Engineer: The target is the archaeal alkyl hydroperoxide reductase AhpD.

Target sequence: MGSWKQDCWIQVEIMTFEDELDAILAKGKEKAAEDILKAVEGTYGEVPYVFHFMKDRPEILLTKILHINAVLRSSTLDMKTIELIYIAVSAAIRCSHCLKLHIRIASNLGVPDDQIAAAIFLAGNLVNASVLATAARHLDEEAGICRACEMGSEPCEIHREGSRQQ

Starting minibinder sequence: MTEQEKLDLAAEVARAKTLRFIMENAKDSETPEYKARLKQLVDDFVEALLKAGRNPMPYSLLIALGNADQ

The two are predicted to dock like this:
């Protein structure tokens, strides 16, 4: 039943993950790490601070990049969507370097400026909501107020513990 | 085979060629001939991915190995 596609796949010489690891490590972890840093510098004009910090720790550097590749391979998200997600996350966690990098990559992929701005505004929406929810809850607790209790006819999750524990 | 399946197969063949070359020639990895061949194999792989409409980023480690020396 799907065997003709599986037979087709078997006719192709497919490299395993183990084969890929063997190829990457063929000249040793130190040399592989050095080559990766050279290539990153050649591609971006500089080595990102995080990779530079790892330059004397080849096992950490190589496994970091292998992890990045695995995350991307496990996903069916297209490149534009991936960069919009990275932009939103970078904006929300306030990583200025990450944000600059991923905006540049998204622009080079042809992501329209209005979509880049939308990702940033959406990240801002959630950060704003988090600020308000957290701050309003603490303000109300100081005043002895529970907005959930005032809006609902049943014990709220916040105060259910007090009534049920009794 | 569909045209998309042919394009995907060509990219997988190019990847396999590149990985086999690395494994089989590791002792010569510092020679200009090795570096030039690896660069060409990686460029062919990226071209095959792009022809297939596929994202090269999941293979950035392999691509970086081909671009390590200019």
């Amino acid at each position: 039943m799907g065997s003709w596609k599986q037979d087709c796949w078997i006719q192709v010489e497919i490299m395993t993950f183990e084969d890929e690891l063997d190829a990457i490590l063929a000249k040793g972890k130190e040399k592989a790490a050095e080559d990766i840093l050279k290539a990153v510098e050649g591609t971006y004009g500089e080595v990102p601070y995080v990779f530079h910090f790892m330059k004397d720790r080849p096992e950490i550097l190589l496994t970091k990049i292998l992890h990045i590749n695995a995350v991307l391979r496990s996903s069916t998200l297209d490149m534009k969507t991936i960069e919009l997600i990275y932009i939103a996350v970078s904006a929300a966690i306030r990583c200025s370097h990450c944000l600059k990098l991923h905006i540049r990559i998204a622009s080079n992929l042809g992501v329209p400026d209005d979509q880049i701005a939308a990702a940033i505004f959406l990240a801002g929406n959630l950060v704003n909501a988090s600020v308000l929810a957290t701050a309003a809850r603490h303000l109300d607790e100081e005043a002895g107020i529970c907005r959930a209790c005032e809006m609902g006819s049943e014990p709220c999750e916040i105060h259910r513990e007090g009534s049920r524990q009794q | 085979m569909t045209e998309q399946e042919k394009l995907d197969l060509a990219a997988e063949v190019a990847r396999a060629k590149t990985l086999r070359f690395i494994m089989e020639n590791a002792k010569d990895s510092e020679t200009p001939e090795y570096k030039a061949r690896l660069k060409q194999l990686v460029d062919d792989f990226v071209e095959a991915l792009l022809k297939a409409g596929r994202n090269p980023m999941p293979y950035s480690l392999l691509i970086a190995l081909g671009n390590a020396d200019q």

Analyst: All structures and effects on binding here are computed estimates, with no experimental test behind them.

Engineer: What do the binder substitutions R20Q and P56N do together?

Analyst: The variant scores below the starting design, which remains the incumbent. It removes a positive charge from helix 1 and a proline from helix 3. Neither design is placed reliably on the target, so contacts cannot explain the difference.

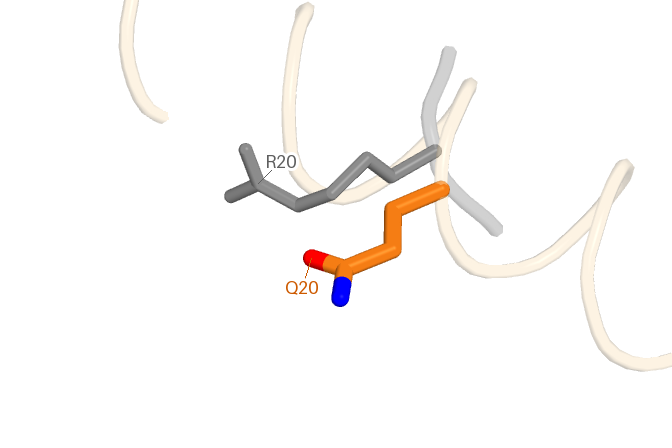
R20Q, with the old binder laid onto the new pose, the old side chain gray and the new one orange; target residues, blue in the close-ups, are too distant to appear here. Here and below, any dashes link polar atoms that lie close in one sampled model; a bond that most other predictions lack is treated as absent in the text.

Engineer: What about P58A, in helix 3?

Analyst: It is predicted to stabilize the complex greatly, and this variant becomes the incumbent. The binder now has a well-defined pose, in which its Ala58 rests against target Leu72 and makes a backbone hydrogen bond to target Arg73. Proline's ring may have crowded this spot or constrained the backbone unfavorably.

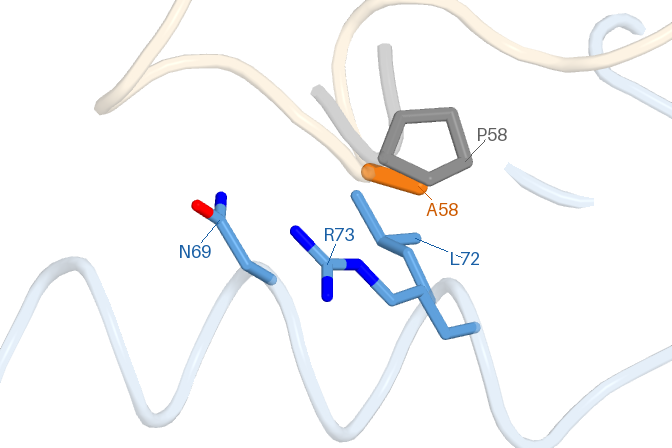
P58A beside target Asn69, Leu72 and Arg73.

Engineer: How does V13L fare in helix 1?

Analyst: It scores about level with the incumbent, so valine stays. Both side chains touch target Val12, and leucine's extra carbon finds no new partner.

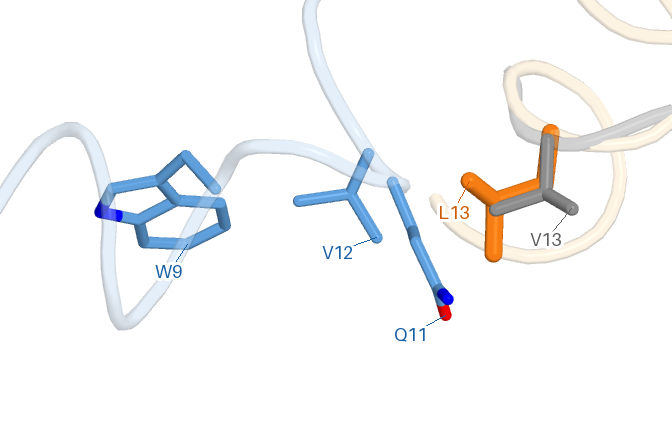
V13L with target Trp9, Gln11 and Val12.

Engineer: And A16Y, a turn farther along?

Analyst: That is predicted to be severely damaging and is dropped. Binder Ala16 sits against target Met15, whereas the tyrosine variant has no dependable placement. The likely reason is that a space suited to a methyl group cannot hold an aromatic ring.

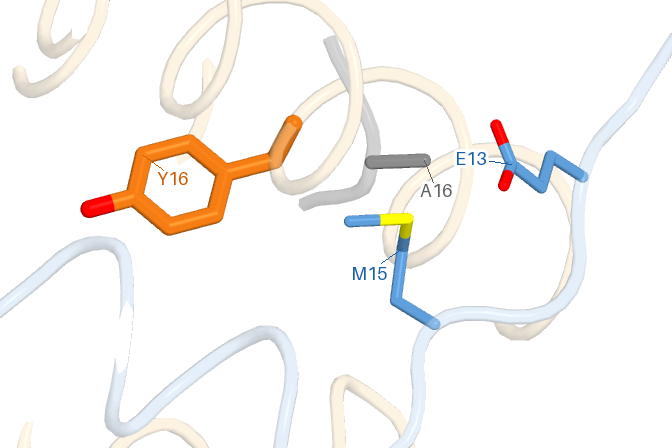
A16Y laid onto the earlier design's pose, near target Glu13 and Met15.

Engineer: Suppose R15W is combined with A16M.

Analyst: The pair scores far below the incumbent. Binder Arg15 normally forms a salt bridge with target Glu20 and a hydrogen bond to the backbone of target Met15, though it lies near the like-charged target Arg73. With both substitutions, the pose becomes uncertain. Either losing arginine's polar contacts or crowding the place where binder Ala16 meets target Met15 could be responsible.

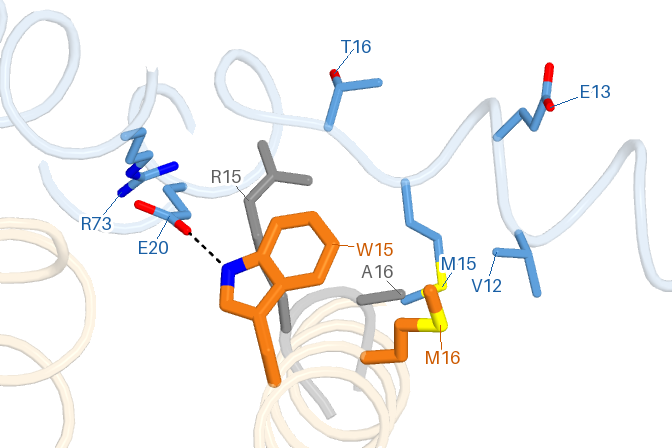
R15W and A16M among target Glu13, Met15, Thr16, Glu20 and Arg73.

Engineer: What happens with A16L and A26M?

Analyst: They are predicted to destabilize the complex strongly, and neither is kept. In the incumbent, binder Ala26 lies in a loop and only grazes target Ala26 and Lys27, while the variant cannot be positioned with confidence. Every variant that enlarges binder Ala16 shares this result, which suggests little room beside target Met15, although A26M may also contribute.

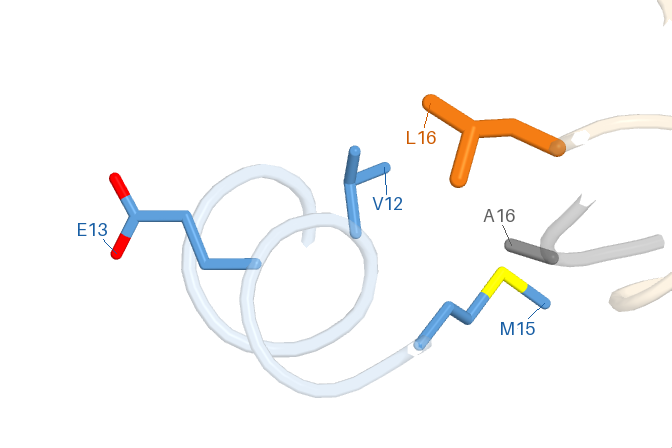
A16L near target Val12, Glu13 and Met15.

Engineer: What does a charge at position 13 do, with V13K?

Analyst: It is predicted to be tolerated, with no clear gain, so the incumbent stands. The contact with target Val12 gives way to a glancing one with target Gln11, and elsewhere binder Met57 meets target Tyr44. Since valine, leucine and lysine fare alike, this position seems to contribute little.

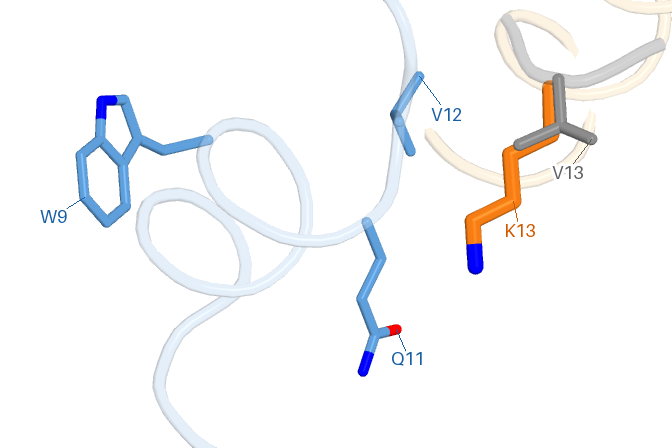
V13K with target Trp9, Gln11 and Val12.

Engineer: Back in helix 3, how does A58G compare?

Analyst: It scores above the incumbent and replaces it. Glycine gives up the contact with target Leu72 but retains the backbone hydrogen bond to target Arg73. Binder Arg15 gains a hydrogen bond to the backbone of target Thr16, and binder Leu50 and Met57 reach target Met79 and Tyr44, respectively. Binder Met23 and Ser29 lose touch with target Ala23 and Lys27. Glycine usually costs a helix some stability, so I infer that the absence of a side chain lets the binder seat itself better.

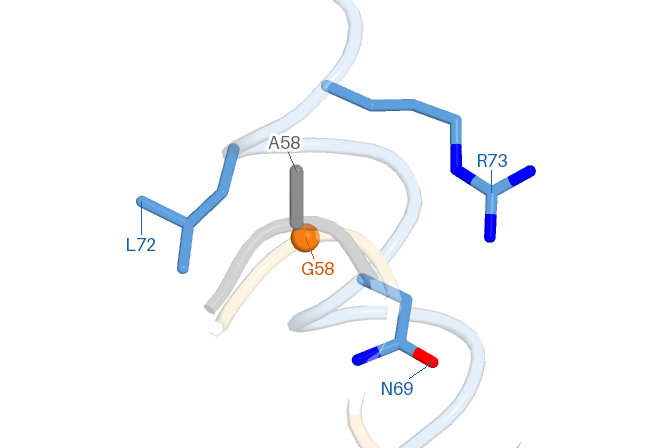
A58G beside target Asn69, Leu72 and Arg73.

Engineer: And G58Q at the same position?

Analyst: The prediction is a large destabilization of the complex, so glycine stays. Glutamine keeps the backbone hydrogen bond and lies against target Leu72 and Arg73, while binder Leu9 picks up target Trp9. However, the contacts with target Thr16, Met79 and Tyr44 that came with glycine all disappear. A longer side chain may make local contacts at the expense of the overall fit.

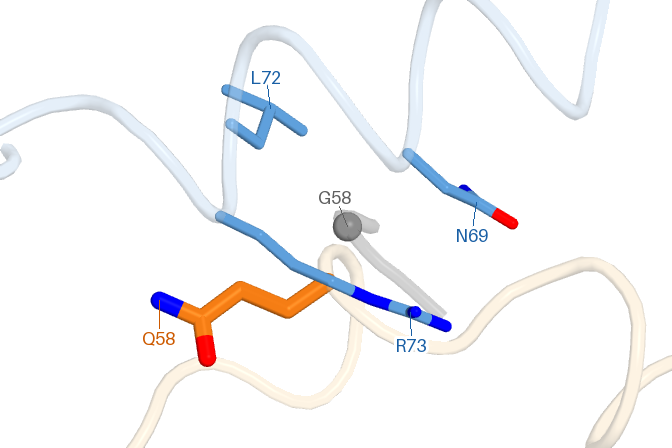
G58Q with target Asn69, Leu72 and Arg73.

Engineer: What is the effect of I22M, in helix 1?

Analyst: It is predicted to be advantageous and is carried forward. Isoleucine touches target Ala23, while methionine reaches both Ala23 and Ile24, plausibly because its unbranched, flexible chain follows this hydrophobic patch better. The pose also shifts. Binder Leu19 meets target Ala23, and binder Met23 meets target Asp22 and Ala23. In exchange, binder Arg15 loses its bond to target Thr16, binder Glu30 its salt bridge with target Lys27, and binder Leu50 its contact with target Met79.

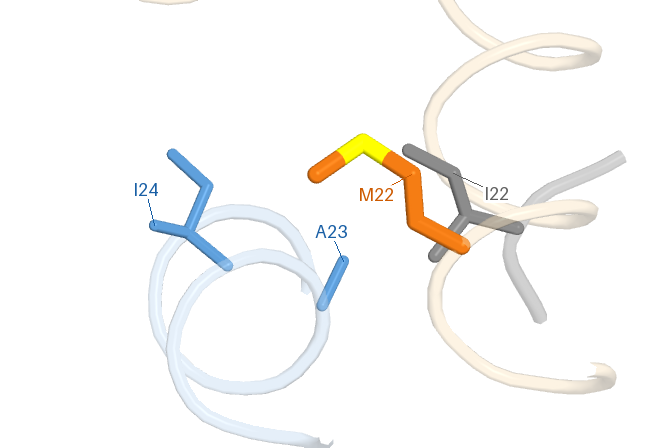
I22M next to target Ala23 and Ile24.

Engineer: How does G58L do on that background?

Analyst: It scores far below the incumbent and is set aside. Where glycine allows a backbone hydrogen bond to target Arg73, leucine leaves the binder without a reliable pose. Polar glutamine and nonpolar leucine both fare badly, which points to size as the problem.

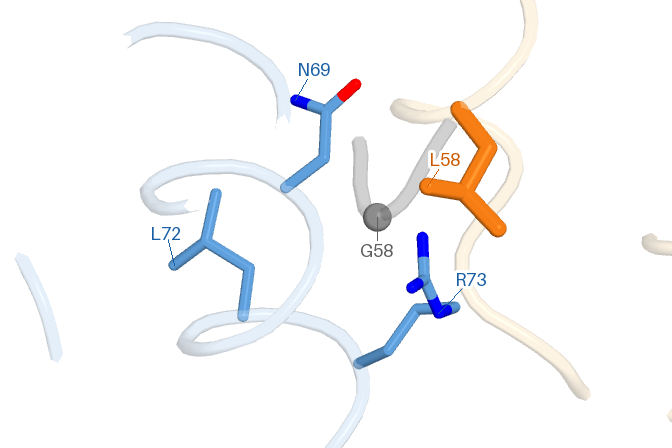
G58L laid onto the earlier design's pose, beside target Asn69, Leu72 and Arg73.

Engineer: What about R15A on its own?

Analyst: It is predicted to destabilize the complex, so arginine is retained. Alanine touches target Met15 but cannot replace arginine's hydrogen bond to that residue's backbone or its salt bridge with target Glu20. Binder Leu19 gains target Asp19, and binder Phe45 gains target Ile14 and Met15. Meanwhile, binder Arg20 loses its salt bridge with target Glu13, and binder Glu30 stops resting on target Lys31. The added packing apparently does not repay the lost polar interactions.

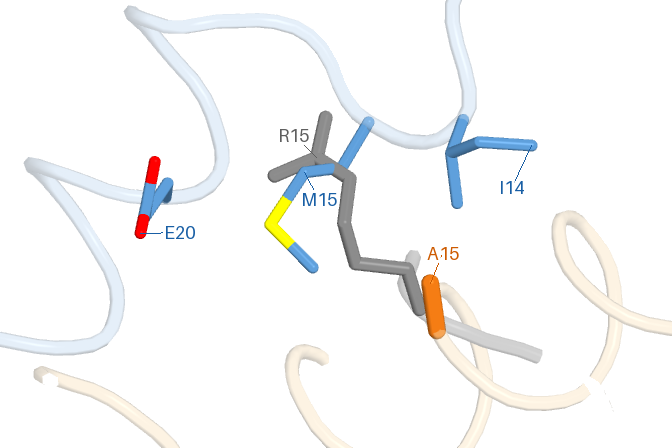
R15A with target Ile14, Met15 and Glu20.

Engineer: What comes of pairing L61A with L62I in helix 3?

Analyst: Together they are predicted to stabilize the complex, giving a new incumbent. Binder Leu61 contacts target Ile36, Ile65 and Leu66. Alanine keeps only Ile65 of these, along with the backbone hydrogen bond to target Asn69. Binder Leu62 has no consistent partner, but isoleucine there lies against target Glu20. Binder Leu65 now reaches target Ile36, and binder Arg15 leans on target Met15. The helix may nestle more comfortably, but neither substitution can be credited separately.

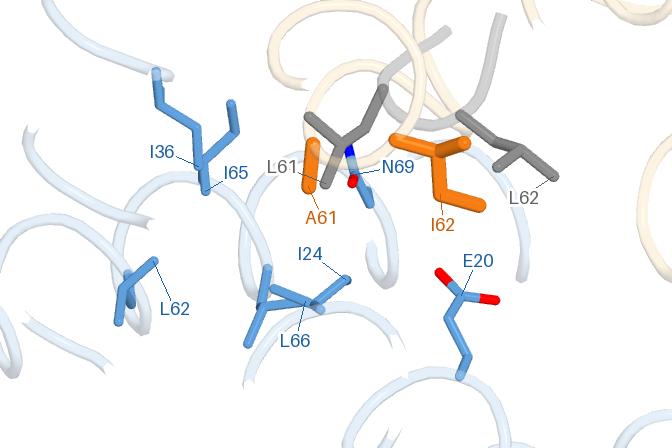
L61A and L62I among target Glu20, Ile36, Ile65, Leu66 and Asn69.

Engineer: And N55K, in the loop before that helix?

Analyst: This one is predicted to be highly damaging and is not kept. Binder Asn55 rests against target Met79, and with lysine the whole placement becomes uncertain. A long, charged side chain may suit that nonpolar neighbor poorly, or the loop may need a backbone shape that asparagine adopts more readily.

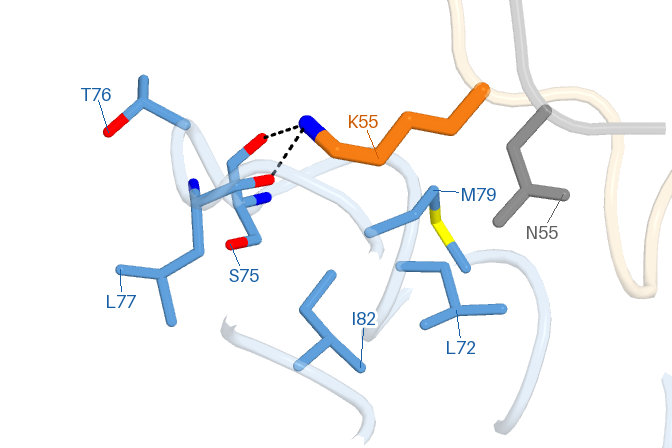
N55K near target Leu72, Leu77, Met79 and Ile82.

Engineer: How do two aromatic substitutions, R15Y and M57F, turn out?

Analyst: The variant scores about the same as the incumbent, which stays. Binder Tyr15 still touches target Met15, without the bond to its backbone, and a hydrogen bond to target Glu20 replaces the salt bridge. The like-charge pairing with target Arg73 also goes. In helix 3, binder Phe57 keeps the backbone hydrogen bond to target Asn69 and adds contact with target Tyr44. Binder Leu19 and Ile62 gain target Asp19 and Ile24, respectively, while binder Met22 loses that isoleucine. These gains and losses may cancel.

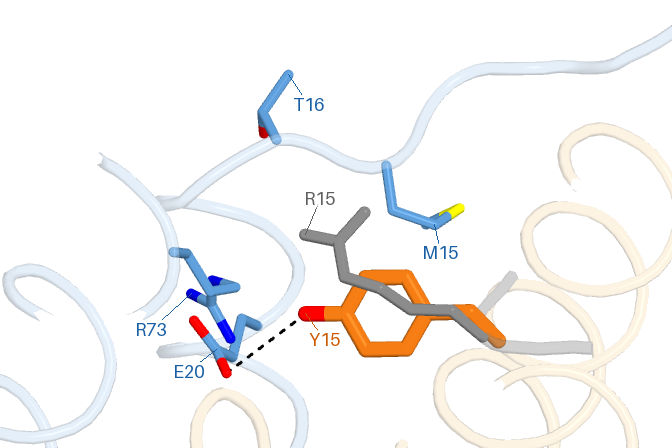
R15Y with target Met15, Thr16, Glu20 and Arg73.

Engineer: What does Y59E do in helix 3?

Analyst: It scores below the incumbent, so tyrosine remains. Binder Tyr59 lies against target Arg73. Glutamate forms a salt bridge with that arginine but also brings a negative charge close to target Glu20, and binder Arg15 loses its packing against target Met15. Repulsion and the missing ring probably outweigh the new ion pair.

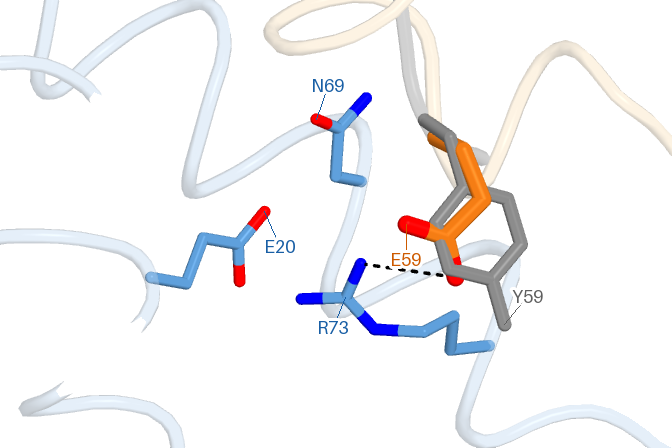
Y59E near target Glu20, Asn69 and Arg73.

Engineer: Which design ranks highest overall?

Analyst: The one carrying I22M, P58G, L61A and L62I. It scores far above the start, and its interface is predicted with confidence.

Its sequence is: MTEQEKLDLAAEVARAKTLRFMMENAKDSETPEYKARLKQLVDDFVEALLKAGRNPMGYSAIIALGNADQ

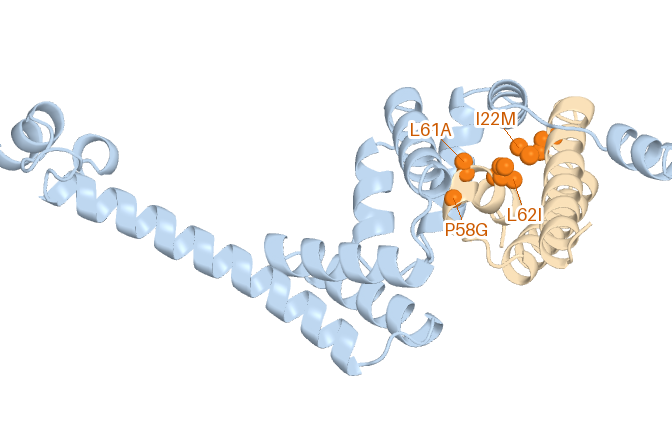
The whole final complex, with the target pale blue, the binder pale orange and the side chains that differ from the start as orange spheres.

Engineer: What does this target want from a binder?

Analyst: The predictions favor an interface carried mainly by helices 1 and 3. On binder helix 1, they favor a small Ala16 against target Met15, and hydrophobic Leu19, Met22 and Met23 around target Ala23, with Met22 extending to target Ile24. Binder position 15 seems to need a side chain that can bond with target Glu20. Arginine does so, and tyrosine is tolerated, at least alongside M57F. Binder position 13 is permissive.

On helix 3, they favor backbone hydrogen bonds from binder positions 57 and 61 to target Asn69, and from 58 to target Arg73. Glycine does best at 58, followed by alanine. Binder Tyr59 suits target Arg73, binder Ala61 and Ile62 are favored as a pair, and binder Leu65 covers target Ile24, Ala32 and Ile36. In the preceding loop, binder Asn55 belongs beside target Met79.

The predictions argue against bulk at binder positions 16 and 58, proline at 58, alanine at 15, lysine at 55, and glutamate at 59, where a charge that attracts target Arg73 also sits near target Glu20.